Nanobody design against ribosome-binding factor A

The target is ribosome-binding factor A from Candidatus Falkowbacteria.

Target sequence: MSLRTEQFSKLLKRELGEYFLKEIEFPNGCFATITRINVAPDLKYGEVWLSILPEKFVPVALKTISKRIHGFEKKFFKKSSSKFIPKLIFKLDTGESEAEEVERLIAQIQDESNSIK

Starting nanobody, numbered sequentially along the chain: EVQLVESGGGTVQPGGSLRLSCEVSGTNSNIIMIGWDRQAPGKQRELVATIYGGTLPMYADSVKGRFAISRDKDKNTVYLEMNNLKPEDTAVYYCDVLLWSPRRGEGFDSWGQGTQVTVSS

Computed backbone of the complex, before any changes:
């Protein structure tokens, strides 16, 4: 892994984390955080690992993220004066990732993140 | 092919200043990030400073407040202003660039030959 992709991963984690904090309202008692971002060396993809606790909030938190993730790209491009971001692939850093509804919600986030330009 | 030409290195006393520059040429690819790494003898190569797009800098903790990175996109050049230099800043400084190729649909990086910075009394 190059130093540049590592630094890009750190930048994205910082910026997306700030976006979550400032622009996304999660239910009371729900804690949703980005635990890590891994950008592929060819920059085609970035894995975004989420921790959502307690587990009962996973579906609603994912729905909430899905509604707001499109706004991140607009704000990030404006702030950075850039038009490039890798395709984001969202994953859970919890034990709920095998549930079929959770997998659908994660796919919906990825569609919202990558389909609108 | 992309070419990176570093300049501005040299030897200074502790507390001194240097300005590094890096000119990028030979590519139509979009520059995603450009900046500086360094490697001291016997140590791992480490981030010094980088700029995403035209406006978002990142710095290593060890250089925050002393170094400033800037980019002149008209000249496709990045600068590193290094102030209050310390002996531990002694290293080879490499210009690094992260590029996106629309034609290949993928990113890649490239780096220069490096420029020596030596801080000694």
């Amino acid at each position: 892994m190059s130093l540049r992709t590592e630094q890009f991963s750190k930048l994205l984690k910082r910026e997306l984390g700030e976006y979550f904090l400032k622009e996304i309202e999660f239910p009371n008692g729900c804690f949703a955080t980005i635990t890590r971002i891994n950008v592929a060396p060819d920059l085609k993809y970035g894995e975004v690992w989420l921790s959502i606790l307690p587990e009962k909030f996973v579906p609603v938190a994912l729905k909430t993220i899905s509604k707001r993730i499109h706004g991140f790209e607009k704000k990030f491009f404006k702030k950075s004066s850039s038009k490039f971001i890798p395709k984001l692939i969202f994953k859970l850093d919890t034990g709920e990732s095998e549930a079929e509804e959770v997998e659908r919600l994660i796919a919906q986030i990825q569609d919202e993140s990558n389909s609108i330009k | 092919e992309v070419q990176l030409v570093e300049s501005g290195g040299g030897t200074v006393q502790p507390g001194g200043s240097l300005r590094l520059s890096c000119e990028v040429s030979g590519t139509n690819s979009n520059i995603i990030m450009i900046g500086w790494d360094r490697q001291a003898p016997g140590k791992q190569r480490e981030l010094v400073a980088t700029i995403y797009g035209g406006t978002l800098p990142m710095y290593a903790d060890s250089v925050k407040g002393r170094f400033a990175i800037s980019r002149d996109k008209d000249k496709n050049t990045v600068y590193l202003e290094m102030n209050n230099l310390k002996p531990e800043d002694t290293a080879v400084y490499y210009c690094d660039v992260l590029l996106w190729s629309p034609r290949r649909g993928e990113g890649f990086d490239s780096w220069g030959q490096g420029t020596q910075v030596t801080v000694s009394s």

All structures and binding changes here are computational predictions, and none is confirmed by measurement.

1. The starting design is the first baseline, and the binder mutations are Y52->F and G54->T in CDR2. Y52 packs against target F8, L11, F76, S80 and S82 and hydrogen-bonds to S82 and the F84 backbone; G54 pairs its backbone with that of target S80. Predicted affinity increases. F52 gives up the hydrogen bonds but adds packing on F84, while T54 keeps the backbone bond. A nonpolar ring plausibly suits this largely hydrophobic patch, though either mutation could be responsible. This design becomes the baseline.

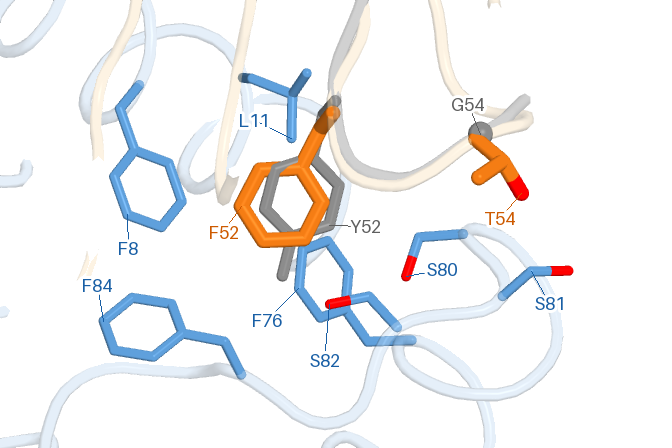
Y52->F and G54->T near target F8, L11, F76, S80 and F84, with old side chains gray, new ones orange and target residues blue. These views use one predicted model apiece and draw its polar contacts as dashes; only those that persist from model to model count as bonds in the text.

2. L99->V and G107->K alter CDR3, where L99 grazes target L43 and G107 makes a backbone hydrogen bond with target D42. The variant is predicted to be a far weaker binder than the baseline. No reliable complex emerges, so new contacts cannot be read. Lysine might seem a natural partner for D42, but the loop may need glycine's small size or flexibility. The baseline stands.

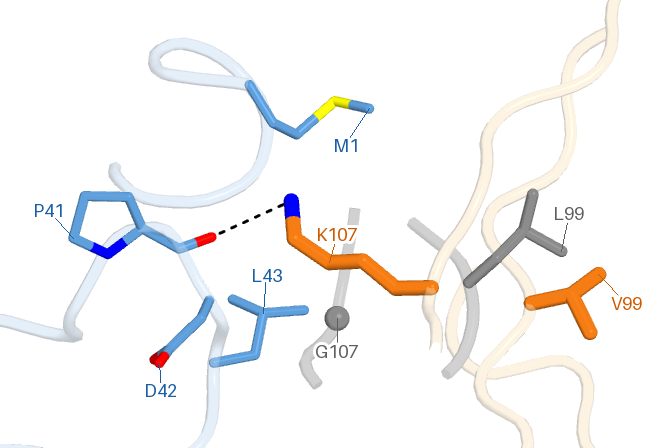
L99->V and G107->K near target P41, D42 and L43.

3. G105->W and G107->R replace CDR3 glycines, the first brushing target K44 and the second bonded to the target D42 backbone. This mutant should bind much less avidly than the baseline and is dropped. Again its placement is uncertain. Large side chains may crowd the interface or reshape the loop.

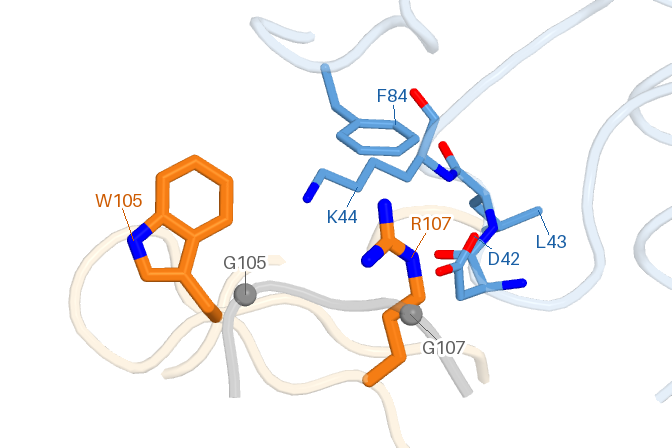
G105->W and G107->R near target D42, L43 and K44.

4. G53->L and T55->H fall in CDR2. G53 lies lightly against target S80 and S82, and T55 hydrogen-bonds to the backbone of target K79 and S80. The pair is predicted to be affinity-reducing and is not kept. Both new residues pack on K79, but the hydrogen bonds from position 55 vanish, as do the T54 backbone bond and F52's packing on target S80 and F84. Despite some gains elsewhere, the added bulk seems to displace the loop.

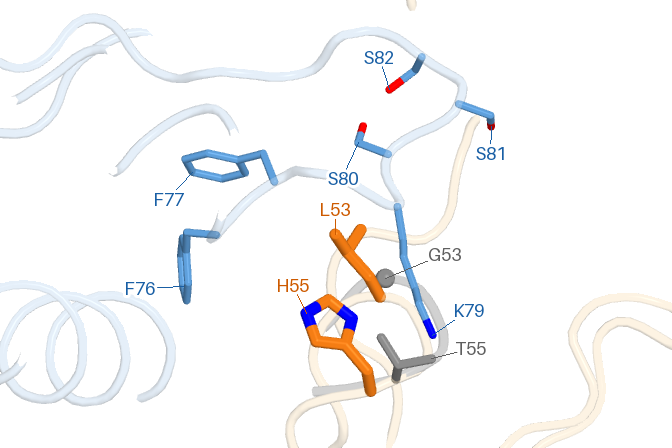
G53->L and T55->H near target K79, S80 and S82.

5. D96->N and L98->I change CDR3. D96 forms a salt bridge with target R4, and L98 packs on target R4, F8 and L43. For predicted binding, the pair is strongly detrimental, so the baseline stays. Neutral N96 keeps a hydrogen bond to R4 in place of the salt bridge, and I98 no longer reaches F8. Lost charge, altered branching or both could be to blame.

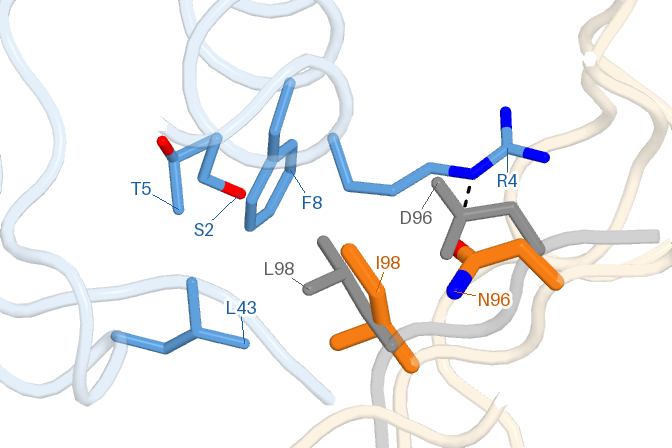
D96->N and L98->I near target R4, F8 and L43.

6. T55->L and D96->W replace the threonine bonded to the target K79 and S80 backbone and the aspartate paired with target R4. Per the model, they probably lower affinity, and neither is retained. L55 makes no stable contact, and W96 only packs on R4. Leucine lacks threonine's hydroxyl, which is one likely cost.

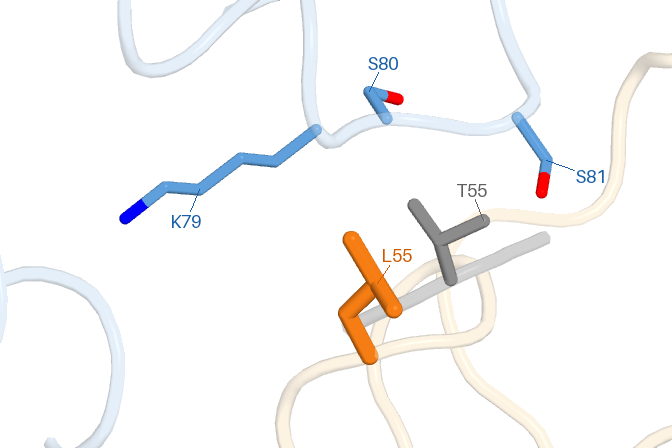
T55->L near target K79, S80 and S81.

7. G35->N in CDR1 and T50->I in CDR2 both lie by target R4, which G35 skims and T50 hydrogen-bonds. Predicted affinity decreases sharply relative to the baseline, which is unchanged. The variant has no dependable binding mode. Position 35 may lack room for a side chain, and isoleucine cannot supply threonine's hydrogen bond.

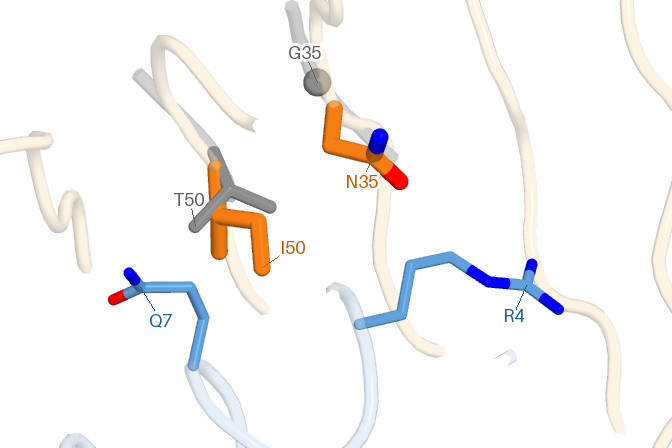
G35->N and T50->I near target R4 and Q7.

8. L56->I in CDR2 is combined with D109->T in CDR3. L56 rests on target L11, E15, F76, K79 and S80, and D109 hydrogen-bonds to target S2. The variant is computed to be a weaker binder than the baseline and is set aside. I56 retains only K79 and S80, and T109 loses the hydrogen bond. Branching closer to the backbone, isoleucine apparently cannot span the target helices as leucine does.

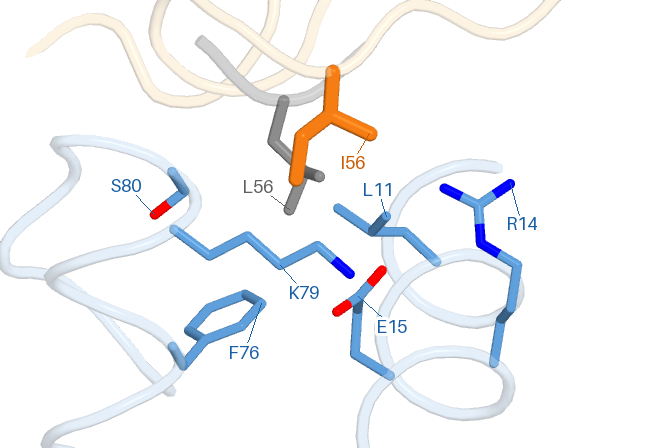
L56->I near target L11, E15, F76, K79 and S80.

9. L56->I, at the same site against the target helices, now accompanies P57->A. The backbone of P57 hydrogen-bonds to target R14. This mutant should bind less avidly than the baseline and is discarded. I56 again loses L11, E15 and F76, binder F52 leaves target F84, and A57 only brushes R14. The repeated pattern implicates isoleucine, though losing proline's rigidity may also matter.

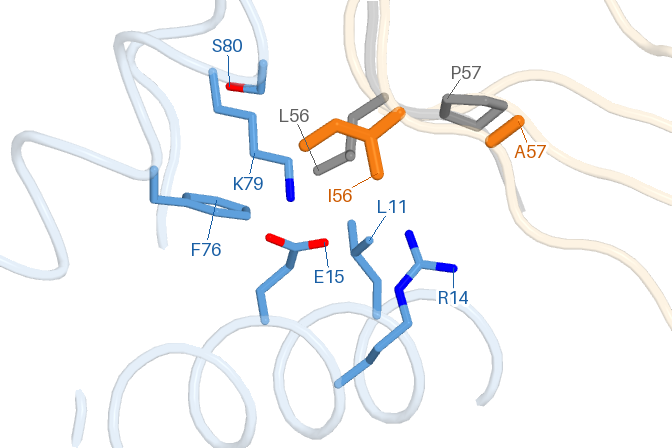
L56->I and P57->A near target L11, R14, E15 and F76.

10. T55->E and M58->T change CDR2, where T55 bonds to the target K79 and S80 backbone and M58 lies across target Q7, K10 and L11. The model classes the pair as affinity-reducing, leaving the baseline in place. E55 finds no lasting partner despite the nearby K79, and T58 only grazes target Q7 and R14. Threonine is probably too short to replace methionine, and neighboring CDR2 residues lose contacts too.

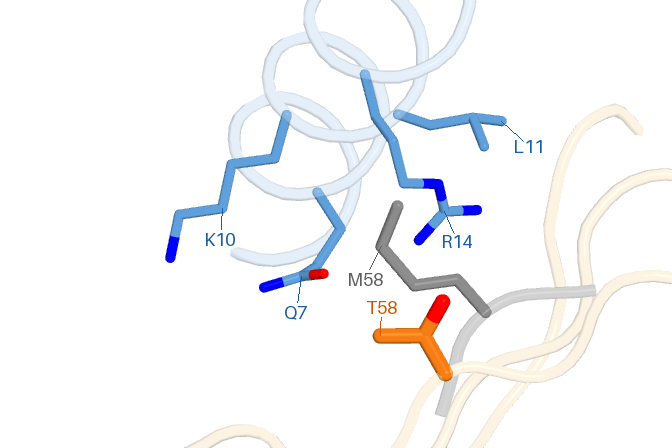
M58->T near target Q7, K10, L11 and R14.

11. F52->W is paired with T55->E. F52 sits among target F8, L11, F76, S80, S82 and F84, while T55 holds the target K79 and S80 backbone. The combination is predicted to be highly detrimental and is not adopted. No trustworthy complex is obtained. Tryptophan may overfill the patch, compounding the likely loss of threonine's hydrogen bonds.

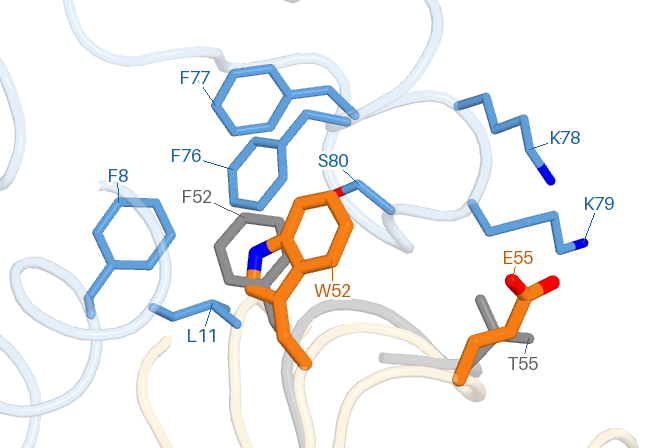
F52->W and T55->E near target F8, L11, F76, K79 and S80.

12. G35->P and L56->W replace the glycine beside target R4 and the leucine reaching target L11, E15, F76, K79 and S80. Per the model, they probably lower affinity greatly, so the baseline remains. The binder cannot be placed with confidence. Proline could distort the strand at position 35, and tryptophan could be too large at 56.

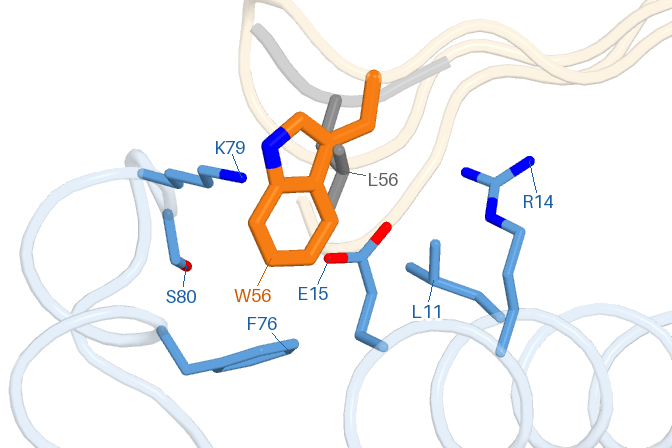
L56->W near target L11, E15, F76 and S80.

13. G35->S and D96->S both adjoin target R4, which G35 touches faintly and D96 holds in a salt bridge. Predicted affinity falls steeply against the baseline, and the pair is dropped. S35 still makes little contact, and S96 hydrogen-bonds to R4. Binder D37 loses target L3 and binder F52 loses target F84, suggesting a shift across the interface.

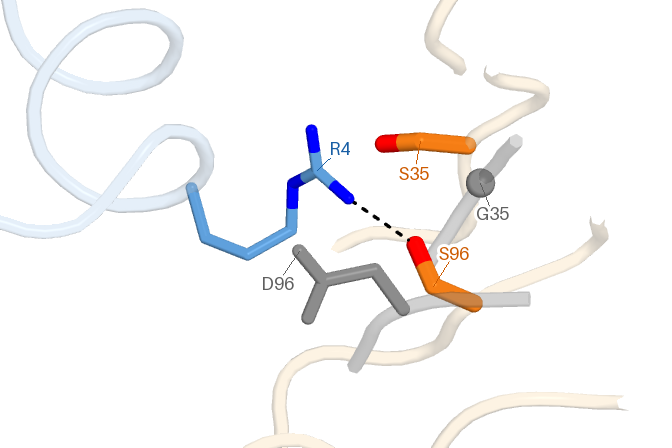
G35->S and D96->S near target R4.

14. D96->S, again at the salt bridge to target R4, is combined with W100->L in CDR3. W100 packs on target L43 and F84. The variant is predicted to be a stronger binder and becomes the baseline. S96 packs on R4, and L100 keeps F84. Binder T55 gains a hydrogen bond to target S81, and binder E106 no longer sits near the like-charged target D42. The smaller leucine may let the loop settle better. The D96 salt bridge is evidently dispensable in this setting, which casts suspicion on G35->S in trial 13.

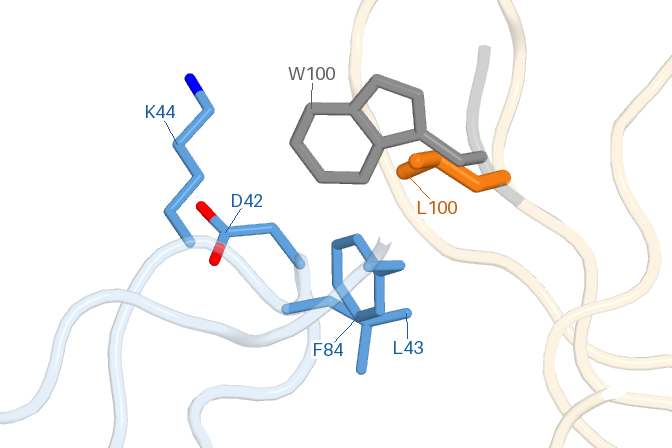
W100->L near target D42, L43 and F84.

15. M58->L and G107->A replace the methionine on target Q7, K10 and L11 and the glycine bonded to the target D42 backbone. The mutant should bind less avidly than the new baseline and is not kept. L58 loses K10, and A107 trades the backbone bond for packing on target D42 and L43. Leucine's shorter reach or a stiffer CDR3 could explain the decline.

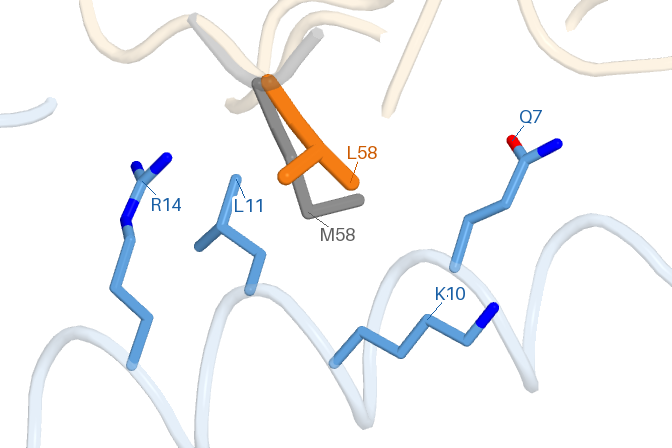
M58->L near target Q7, K10 and L11.

16. M58->I and G107->L revisit those sites, at target Q7, K10 and L11 and at target D42. The pair is computed to be strongly affinity-reducing, and the baseline holds. I58 keeps only L11. L107 bonds to the target P41 backbone and packs on P41 and L43, while binder L98 loses L43. The larger residue seems to rearrange CDR3, and its new contacts do not rescue the design.

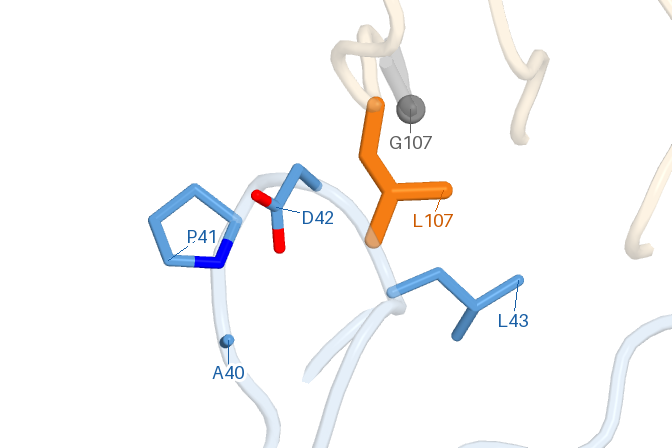
G107->L near target P41, D42 and L43.

17. N30->E in CDR1 is combined with V97->L in CDR3. N30 has no persistent target contact, and V97 just brushes target R4. For predicted binding, the pair is beneficial, and it enters the baseline. Neither residue gains contacts, so any effect is probably indirect. Binder F108 now packs on target D42 and L43 and binder M33 on R4, while G107 loses its backbone bond. Glycine's apparent value at 107 may therefore lie in size or flexibility rather than that bond.

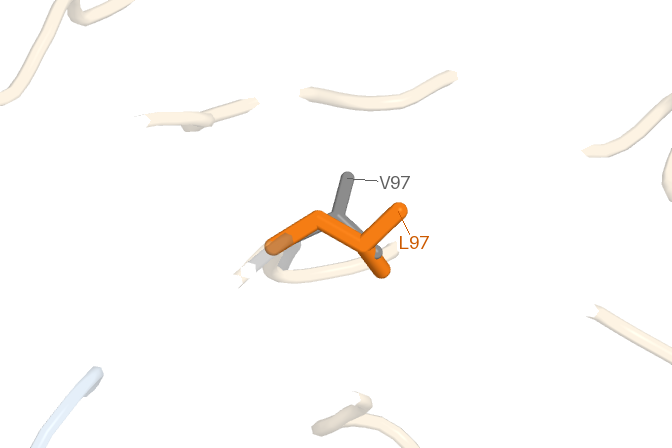
V97->L, with no target residue close enough to be drawn.

18. T50->S and L100->Y replace a threonine that now grazes target Q7 and the leucine packed on target F84. Per the model, they probably lower affinity substantially, and both are discarded. S50 remains marginal and Y100 still meets F84, but binder D37, T55 and F108 lose target Q7, S81 and D42, respectively. Restoring a large ring at 100 may unsettle the interface, although serine's share is unknown.

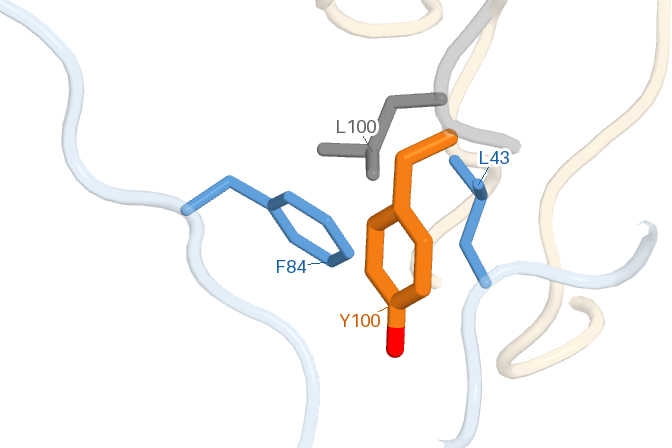
L100->Y near target L43 and F84.

19. L97->I and F108->I alter CDR3, where L97 skims target R4 and F108 packs on target D42 and L43. Predicted affinity decreases relative to the baseline, which is retained. I97 remains peripheral, I108 makes no stable contact, and binder M33 loses R4. Isoleucine probably cannot cover the target loop as the phenyl ring does.

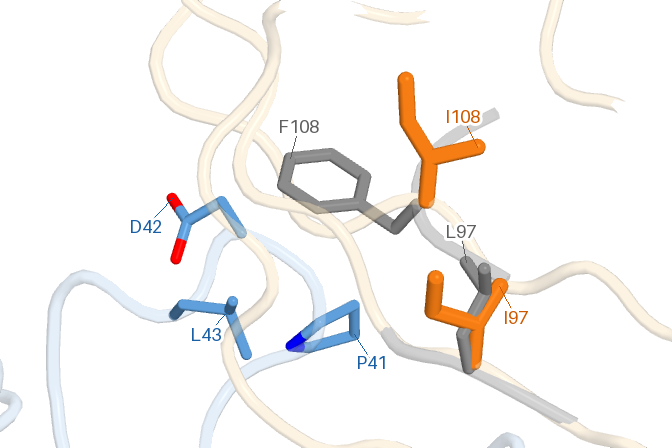
L97->I and F108->I near target P41, D42 and L43.

The best design is that of trial 17, carrying N30->E, Y52->F, G54->T, D96->S, V97->L and W100->L. It is predicted to bind far better than the starting nanobody, with a confidently modelled interface.

Final sequence: EVQLVESGGGTVQPGGSLRLSCEVSGTNSEIIMIGWDRQAPGKQRELVATIFGTTLPMYADSVKGRFAISRDKDKNTVYLEMNNLKPEDTAVYYCSLLLLSPRRGEGFDSWGQGTQVTVSS

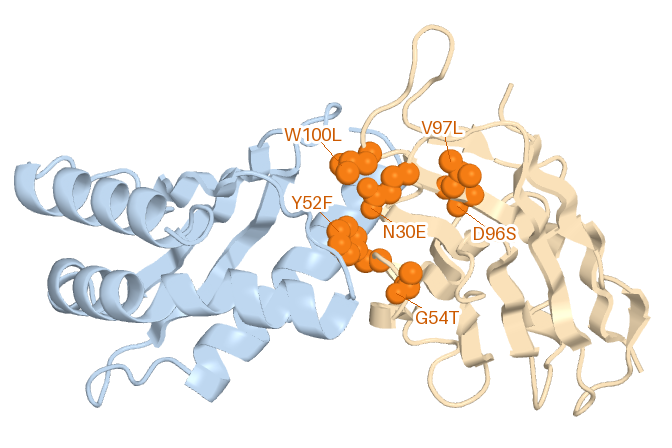
The final complex, with the target pale blue, the binder pale orange and side chains that differ from the start as orange spheres.

Because mutations come in pairs, preferences at single positions remain inferences. The predictions favor a close hydrophobic fit from CDR2: phenylalanine at 52 against target F8, L11 and F76, leucine at 56 reaching L11 and F76, and a long, flexible methionine at 58 along target Q7 to R14. Polar contacts border this core, with binder T54 and T55 bonding to the target's K79 to S81 stretch and the P57 backbone to target R14.

Target R4 receives a salt bridge from framework D37 and packing from binder M33 and L98, and serine suffices at 96. In CDR3, the predictions favor leucine at 100 against target F84, an aromatic ring at 108 against target D42 and L43, and aspartate at 109 bonded to target S2. They disfavor replacing binder G35, T55 or G107, enlarging positions 52, 56 or 100, and putting beta-branched residues at 56, 58, 98 or 108.